Designing a minibinder against a type 11 methyltransferase

The target is a type 11 methyltransferase from Actinomycetota, possibly just one domain of the protein.

Target sequence: MARVIRPGGVAVVIDNDATTSTFGEWFAQSHPGYDALAVERFWRRAGFTRERLLTSWQARDRAEFQALVRIEFEPAAADRILAEHAGSTVDYAVNVWWRRY

The site spans a sheet carrying Val12, Ile14 and Val96, and nearby helices carrying Phe42, Leu68 and Ile71. The starting binder has 84 residues and meets it with an N-terminal loop, its first strand, a later loop and its first helix.

Starting binder: MFFFFTLVLDIDDDDDDNIIIVDAKNNKKRPPDNEEDREAYVRKIKQLLKSVLERYYKSDVSITLISADENGNKYKFKVKIDKQ

A model of the two together, with the target as the first chain:
């Protein structure tokens, strides 16, 4: 959440969108308790508006990609992901929550 | 409430020298444990910020890391928006 909100500025919160991308499928499988509706209710109650952004995460090489997958996922999930997904790029969707203040 | 990936930005419309604070504590299963992995994680954050901010401002943005906290959870970035 925002640590400091300054008058006349824009607050932006970015979270994963588990519904539309390859990264989202990995996220959903690794986080079966993630409640997207509860997250949406929370940010809307705080006055935020959502924009979805489909982008990609492009590591410099395979070694960098593997390192980041192992940071973000449990070891068993990371092993499965890396065995099944080649290269150093993955499509990746986020929710961009924004509010002026 | 459950959040896994939260970036908190305090964007000032005042010009090219905006400061953004990113809180990534809920985005990791484990902290990066060496300098190379920390640098890779910062590059991923920069990539995401650039994608979001360029879409919002419809301009090129430059993002420079100013500092990170001891735990690698909070990152302070300088953001320059090319309004030309």
């Amino acid at each position: 959440m925002a640590r400091v909100i300054r008058p006349g500025g824009v607050a932006v919160v970015i979270d994963n969108d588990a519904t539309t991308s390859t990264f989202g499928e990995w996220f959903a499988q690794s986080h079966p308790g993630y409640d997207a509706l509860a997250v949406e209710r929370f940010w809307r109650r705080a006055g935020f508006t959502r924009e979805r952004l489909l982008t990609s995460w492009q590591a410099r090489d395979r070694a960098e990609f593997q390192a980041l997958v192992r940071i973000e996922f449990e070891p068993a999930a990371a092993d499965r992901i890396l065995a099944e997904h080649a290269g150093s790029t993955v499509d990746y969707a986020v929710n961009v929550w924004w509010r002026r203040y | 409430m459950f959040f896994f990936f939260t970036l908190v930005l305090d964007i000032d419309d005042d010009d090219d020298d905006n400061i953004i604070i990113v809180d990534a504590k809920n985005n990791k299963k484990r902290p990066p444990d060496n300098e190379e992995d920390r640098e890779a994680y910062v590059r991923k954050i920069k990539q995401l910020l650039k994608s979001v901010l360029e879409r919002y401002y419809k301009s090129d943005v430059s993002i420079t890391l100013i500092s990170a906290d001891e735990n690698g959870n909070k990152y302070k970035f300088k953001v320059k928006i090319d309004k030309q």

All structures and binding effects here are computed, and none is measured. Each mutant is made from the incumbent, the best design so far, and compared with it. Substituted residues are always the binder's, and the partners they touch are the target's.

1. Q: Helix residue Lys44 lies against Trp57 and Leu68 and forms a salt bridge with Glu72, while Tyr56 hydrogen-bonds to Arg100. What does K44Y/Y56F do?

A: It ranks about level, so the starting design stays. Both polar links go, but Tyr44 keeps the nonpolar contacts and Phe56 settles against Val10, Val96 and Trp98. Gains and losses may cancel.

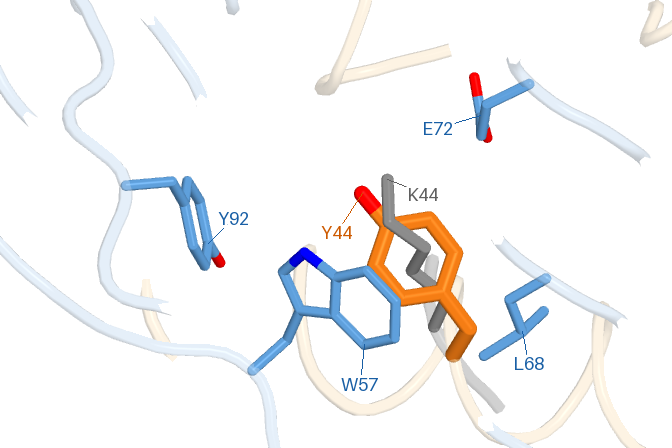
K44Y beside target Trp57, Leu68, Glu72 and Tyr92, with the old side chain gray, the new one orange and target residues blue. Throughout, dashed lines are the polar contacts of just the one model drawn; the discussion ignores those that don't recur across predictions.

2. Q: Loop residue Phe5 rests on Ile14, and helix residue Arg43 pairs with Glu64 despite lying near the positive Arg60. How does F5M/R43Q fare?

A: It is expected to hurt and is dropped. Met5 only grazes Ile14, and Gln43 finds no lasting partner. Either loss could be responsible.

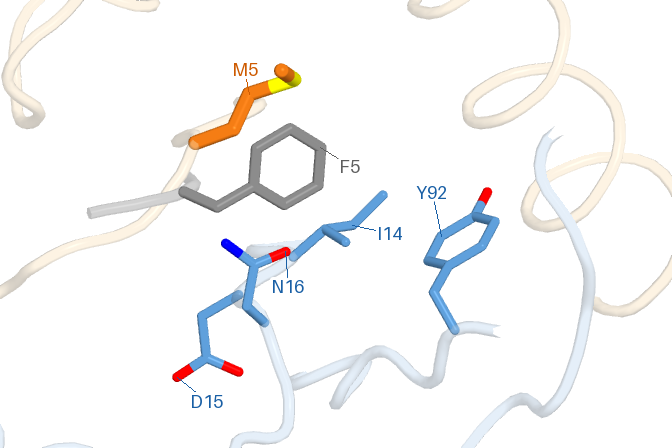
F5M with target Ile14, Asp15, Asn16 and Tyr92.

3. Q: Loop residue Phe2 touches Tyr34, strand residue Thr6 brushes Val13, and Tyr56 bonds to Arg100. What follows from F2P/T6E/Y56L?

A: The mutant is predicted to strengthen binding and becomes the incumbent. Pro2 has no stable contact, but binder Phe4 now reaches Tyr34. Glu6 makes a backbone hydrogen bond with Ile14, although it sits near the negative Glu72. Leu56 nestles among Val12, Glu51, Val96 and Trp98. Strand pairing and a nonpolar fit are plausible gains, though no substitution is tested alone.

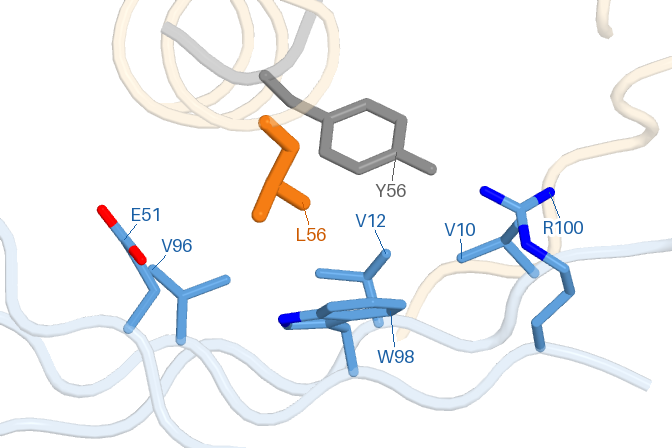
Y56L with target Val10, Val12, Glu51, Val96, Trp98 and Arg100.

4. Q: Loop residue Phe3 covers Ala38, Val39 and Phe42, and helix residue Asp37 skims Ala67 and Ile71. Does F3P/D37E change the ranking?

A: Hardly, and the incumbent stands. Pro3 meets Trp43 instead, while the longer Glu37 leans on Ala67 and Ile71, perhaps compensating for the lost aromatic ring.

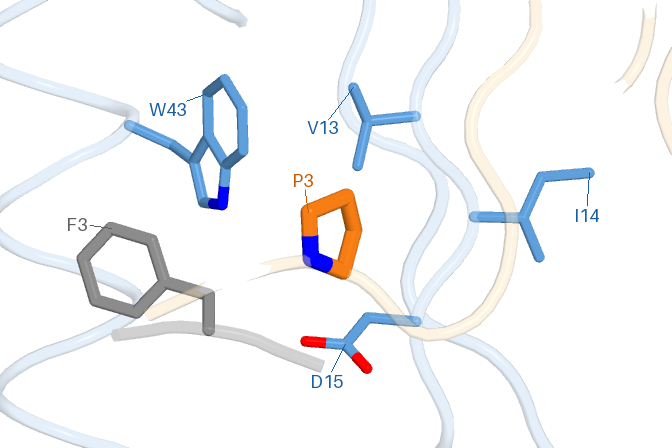
F3P in overlay, with target Val13, Ile14, Asp15 and Trp43.

5. Q: Next to Phe3 in the binder's loop, Phe4 sits against Phe27, His31 and Tyr34. What about F3Y/F4G?

A: It ranks far lower and is discarded. Tyr3 moves to Tyr34, and Gly4 scarcely reaches Phe27. Glycine has no side chain to fill this aromatic patch, a likely cost given that position 3 has already tolerated proline.

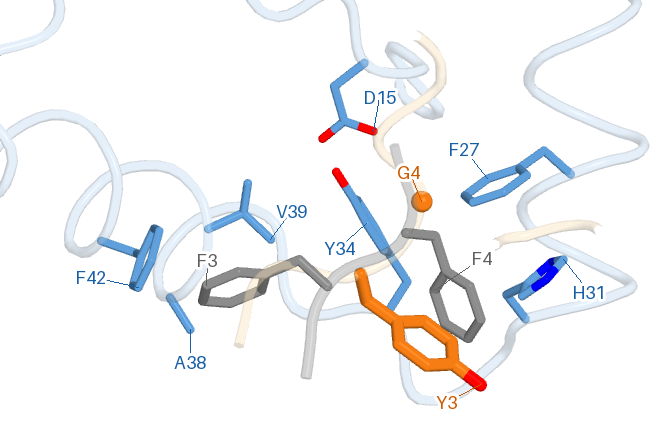
F3Y/F4G with target Phe27, His31, Tyr34, Ala38, Val39 and Phe42.

6. Q: Loop residue Arg30 contacts Ile71, including through a backbone hydrogen bond. On the helix, Arg43 pairs with Glu64 and Arg55 with Glu51. What is the effect of R30Y/R43E/R55F?

A: It is computed to be strongly unfavorable and is rejected. The binder cannot be placed reliably, so its contacts are unknown. Removing two salt-bridging arginines and putting an acid near Glu64 could explain this.

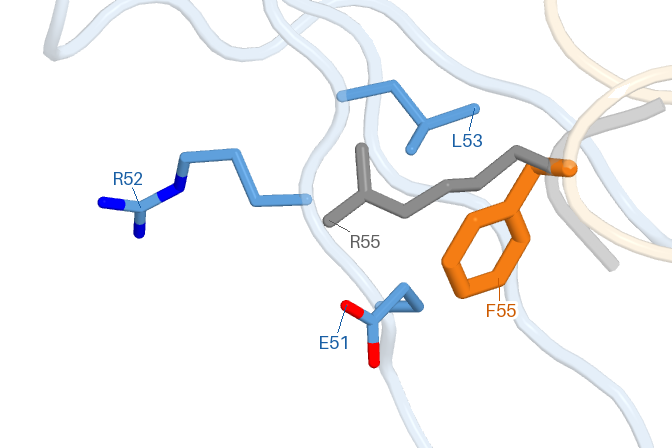
R55F with target Glu51, Arg52 and Leu53.

7. Q: Helix residue Tyr41 lies on Ile71, and Arg43 sits by Arg60 and Glu64. How does Y41W/R43Y compare?

A: It is far inferior by the score and is not kept. No dependable binding arrangement emerges. Tyrosine cannot replace the salt bridge, and tryptophan may be too bulky.

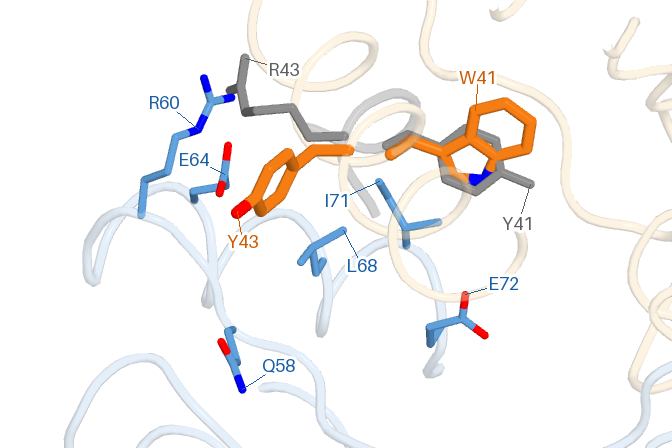
Y41W/R43Y with target Arg60, Glu64, Leu68, Ile71 and Glu72.

8. Q: Phe4 occupies the aromatic patch, and Lys44 spans Trp57, Leu68 and Glu72. What happens with F4H/K44V?

A: Predicted binding weakens sharply, so the incumbent remains. The binder shifts and His4 has no steady partner. Val44 retains Trp57 and Leu68 without the salt bridge. Since the first mutant loses that bridge at little net cost, the more polar histidine is the likelier cause.

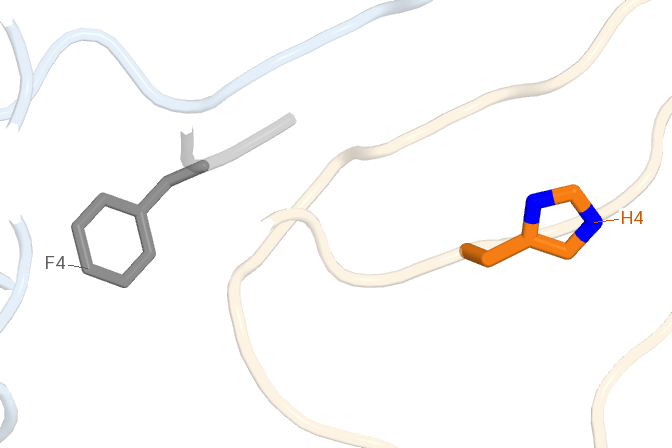
F4H in overlay, with no target residue near enough to draw.

9. Q: Phe4 touches Phe27, His31 and Tyr34, while Arg30 holds Ile71. Where does F4Y/R30N rank?

A: Far lower, and it is set aside. Its placement is too uncertain to read contacts. The patch may not accommodate even an added hydroxyl, but the shorter side chain at 30 could equally be responsible.

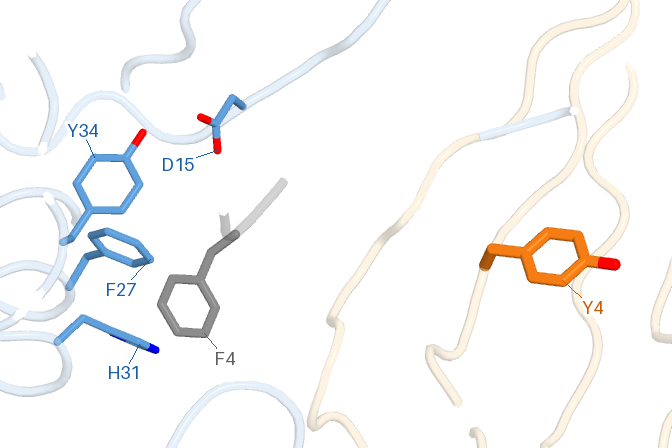
F4Y overlaid on the incumbent's pose, with target Asp15, Phe27, His31 and Tyr34.

10. Q: Loop residue Lys28 touches Ile71, and helix residue Val52 fits against Ile14 and Val96. What does K28E/V52M bring?

A: It is expected to hurt badly and is dropped. The model finds no trustworthy pose. Glu28 may be repelled by the target's nearby Glu72, or methionine may crowd a space suited to valine.

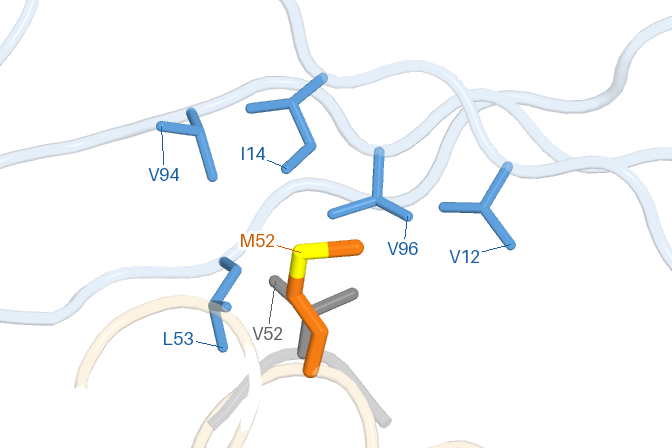
V52M with target Val12, Ile14, Leu53, Val94 and Val96.

11. Q: Strand residue Leu9 meets Val12 through both packing and a backbone hydrogen bond. Arg30 holds Ile71 and Arg43 pairs with Glu64. How does L9K/R30L/R43L do?

A: The mutant is computed to be very unfavorable and goes no further. Its position on the target is unresolved. A charge on the nonpolar sheet is a plausible penalty, as is losing either arginine.

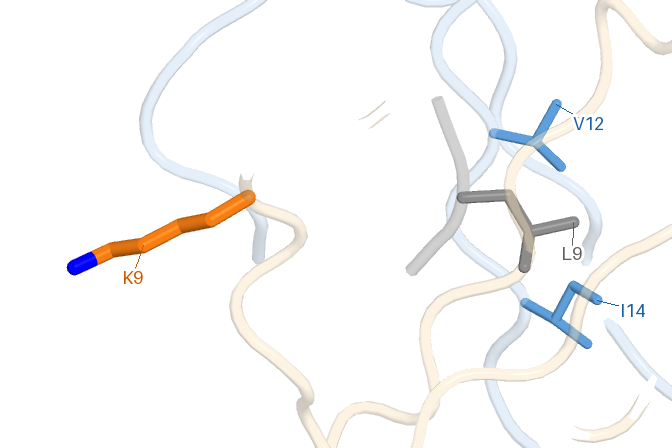
L9K overlaid on the incumbent's pose, with target Val12 and Ile14.

12. Q: Glu6 pairs its backbone with Ile14, and loop residue Lys29 touches Glu74. What comes of E6D/K29Y?

A: It ranks much lower, leaving the incumbent in place. The binder moves, Asp6 loses the backbone bond, and Tyr29 only brushes Ile71. Binder Phe3 also leaves its helical patch. Aspartate's poor suitability for strands may contribute.

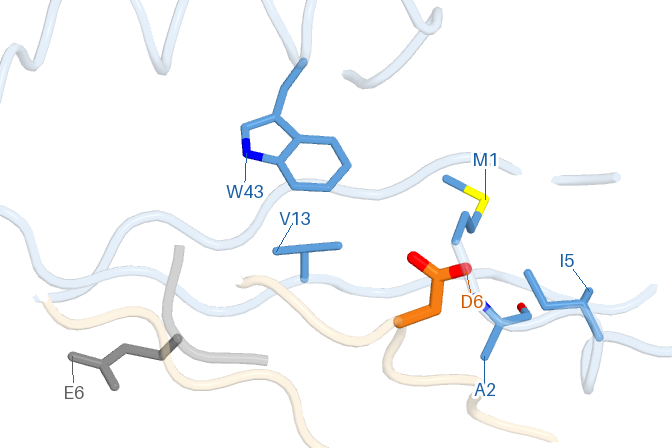
E6D in overlay, with target Met1, Ala2, Ile5, Val13 and Trp43.

13. Q: Along the binder's strand, Leu7 and Ile11 make backbone bonds to Ile14 and Val10 respectively, and Asp12 pairs with Arg6. What does L7F/I11T/D12E do?

A: It is predicted to weaken binding greatly and is rejected. In the shifted pose, Phe7 just grazes Val13, and Thr11 and Glu12 have no stable partners. The strand pairing appears disrupted.

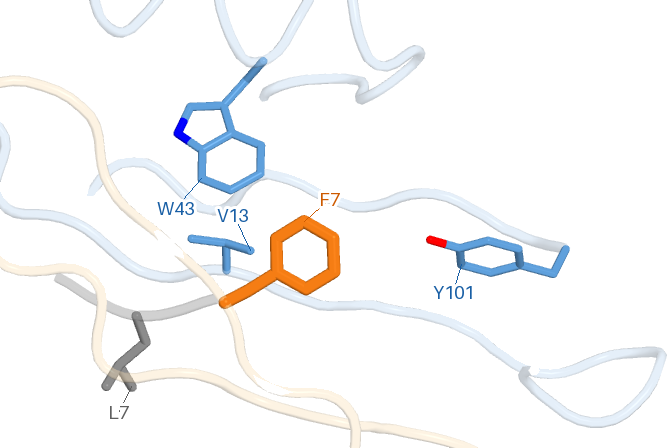
L7F in overlay, with target Val13, Trp43 and Tyr101.

14. Q: Leu7 both packs against and bonds to Ile14, while Asp37 skims Ala67 and Ile71. What about L7F/D37Y?

A: The score is essentially unchanged, and so is the incumbent. Phe7 touches Val12 and Ile14, with its backbone bond now to Val12, and Tyr37 rests on Ala67 and Ile71. Phenylalanine can thus fit at 7, suggesting that the previous loss owes more to I11T or D12E.

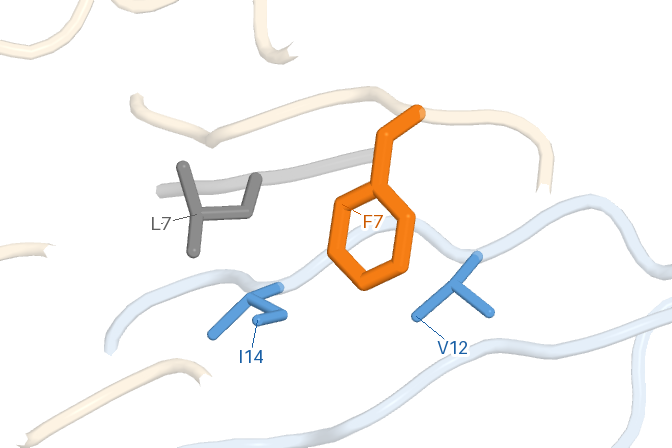
L7F in overlay, with target Val12 and Ile14.

15. Q: Neither Asp23, in the binder's second strand, nor loop residue Pro31 steadily touches the target. What is the effect of D23E/P31R?

A: The mutant is superior by the score and becomes the incumbent. Neither new residue has a steady contact either, so direct interactions do not explain the gain. Elsewhere, binder Glu6 gains a hydrogen bond to Tyr92, Leu9 reaches Ile14 and Ile11 packs against Val10, while Arg30 loses its backbone bond to Ile71. The effect may be indirect.

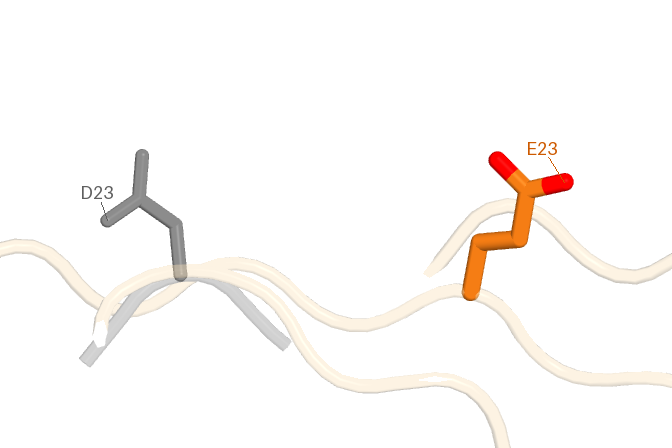
D23E in overlay, with no target residue near enough to draw.

16. Q: Ile11 pairs with Val10, Arg30 touches Ile71 and now forms a salt bridge with Glu74, and Tyr41 lies on Ile71. How does I11A/R30K/Y41F fare?

A: It is expected to hurt considerably and is not kept. The pose changes, Ala11 loses Val10, and Lys30 keeps only Ile71. Phe41 touches both Leu68 and Ile71, so the losses at 11 and 30 seem the likelier causes.

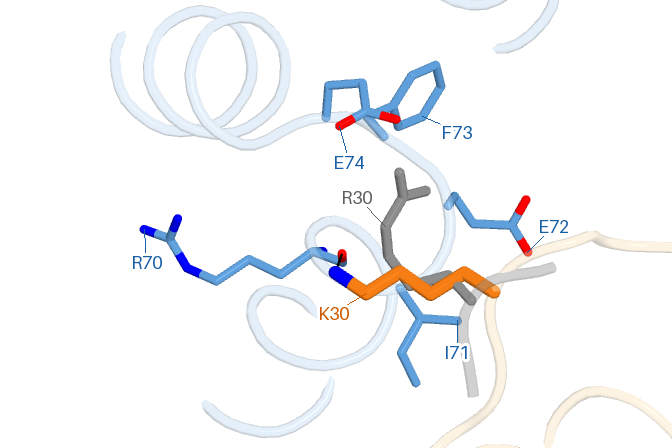
R30K with target Arg70, Ile71, Glu72, Phe73 and Glu74.

17. Q: Leu9 bonds to Val12 and packs against it and Ile14, while Asp37 lightly touches Ala67 and Ile71. Where does L9W/D37I land?

A: It ranks far below the incumbent, which stays. The binder is displaced, with Trp9 keeping only its packing on Val12 and Ile37 making glancing contacts. Binder Glu6 loses its bonds to Ile14 and Tyr92. Tryptophan may be too large for the paired strands.

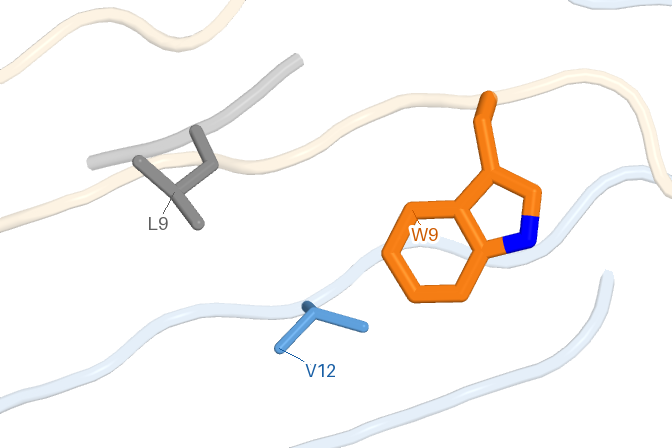
L9W in overlay, with target Val12.

18. Q: Glu6 bonds to Ile14 and Tyr92, and Ile11 pairs with Val10. What follows from E6Q/I11N?

A: It is computed to be unfavorable and is dropped. Gln6 merely brushes Val12 and Asn11 brushes Gly8. Binder Phe5 and Leu7 take up backbone bonds to Ile14 and Val12, suggesting that the strand slips along its partner.

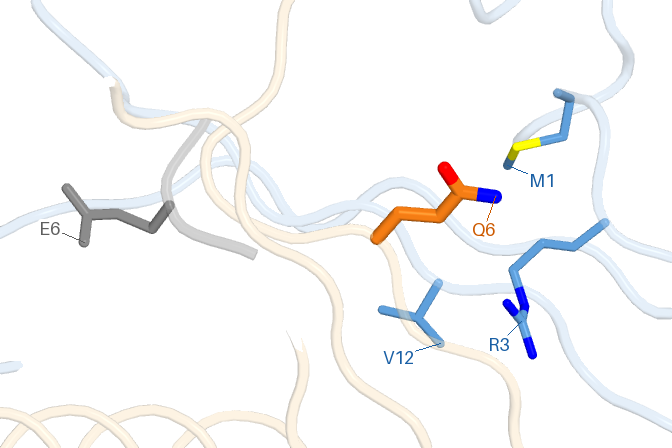
E6Q in overlay, with target Met1, Arg3 and Val12.

The best design is mutant 15, carrying F2P/T6E/D23E/P31R/Y56L. It ranks far higher than the start, and its interface is predicted with confidence.

Final binder: MPFFFELVLDIDDDDDDNIIIVEAKNNKKRRPDNEEDREAYVRKIKQLLKSVLERLYKSDVSITLISADENGNKYKFKVKIDKQ

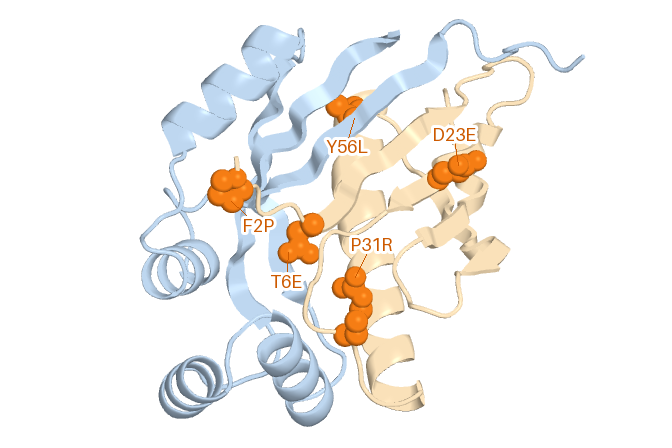
The final complex, with the target pale blue, the binder pale orange and side chains that differ from the start as orange spheres.

The predictions favor a binder strand paired with the target's Val10 to Ile14, with Glu6 reaching Tyr92, leucine at 9 and isoleucine at 11. They also favor binder Phe4 in the target's aromatic patch of Phe27, His31 and Tyr34. On the binder's helix, nonpolar Leu48, Val52 and Leu56 cover the target's sheet. Around them, binder Arg30, Arg43, Lys44 and Arg55 pair with target Glu74, Glu64, Glu72 and Glu51 respectively.

Binder positions 3, 7 and 37 appear more tolerant. The predictions argue against replacing Phe4, Glu6, Arg30 or Arg43, against charge or extra bulk at 9, and against small or polar side chains at 11. Because every substitution comes with others, these preferences remain inferences.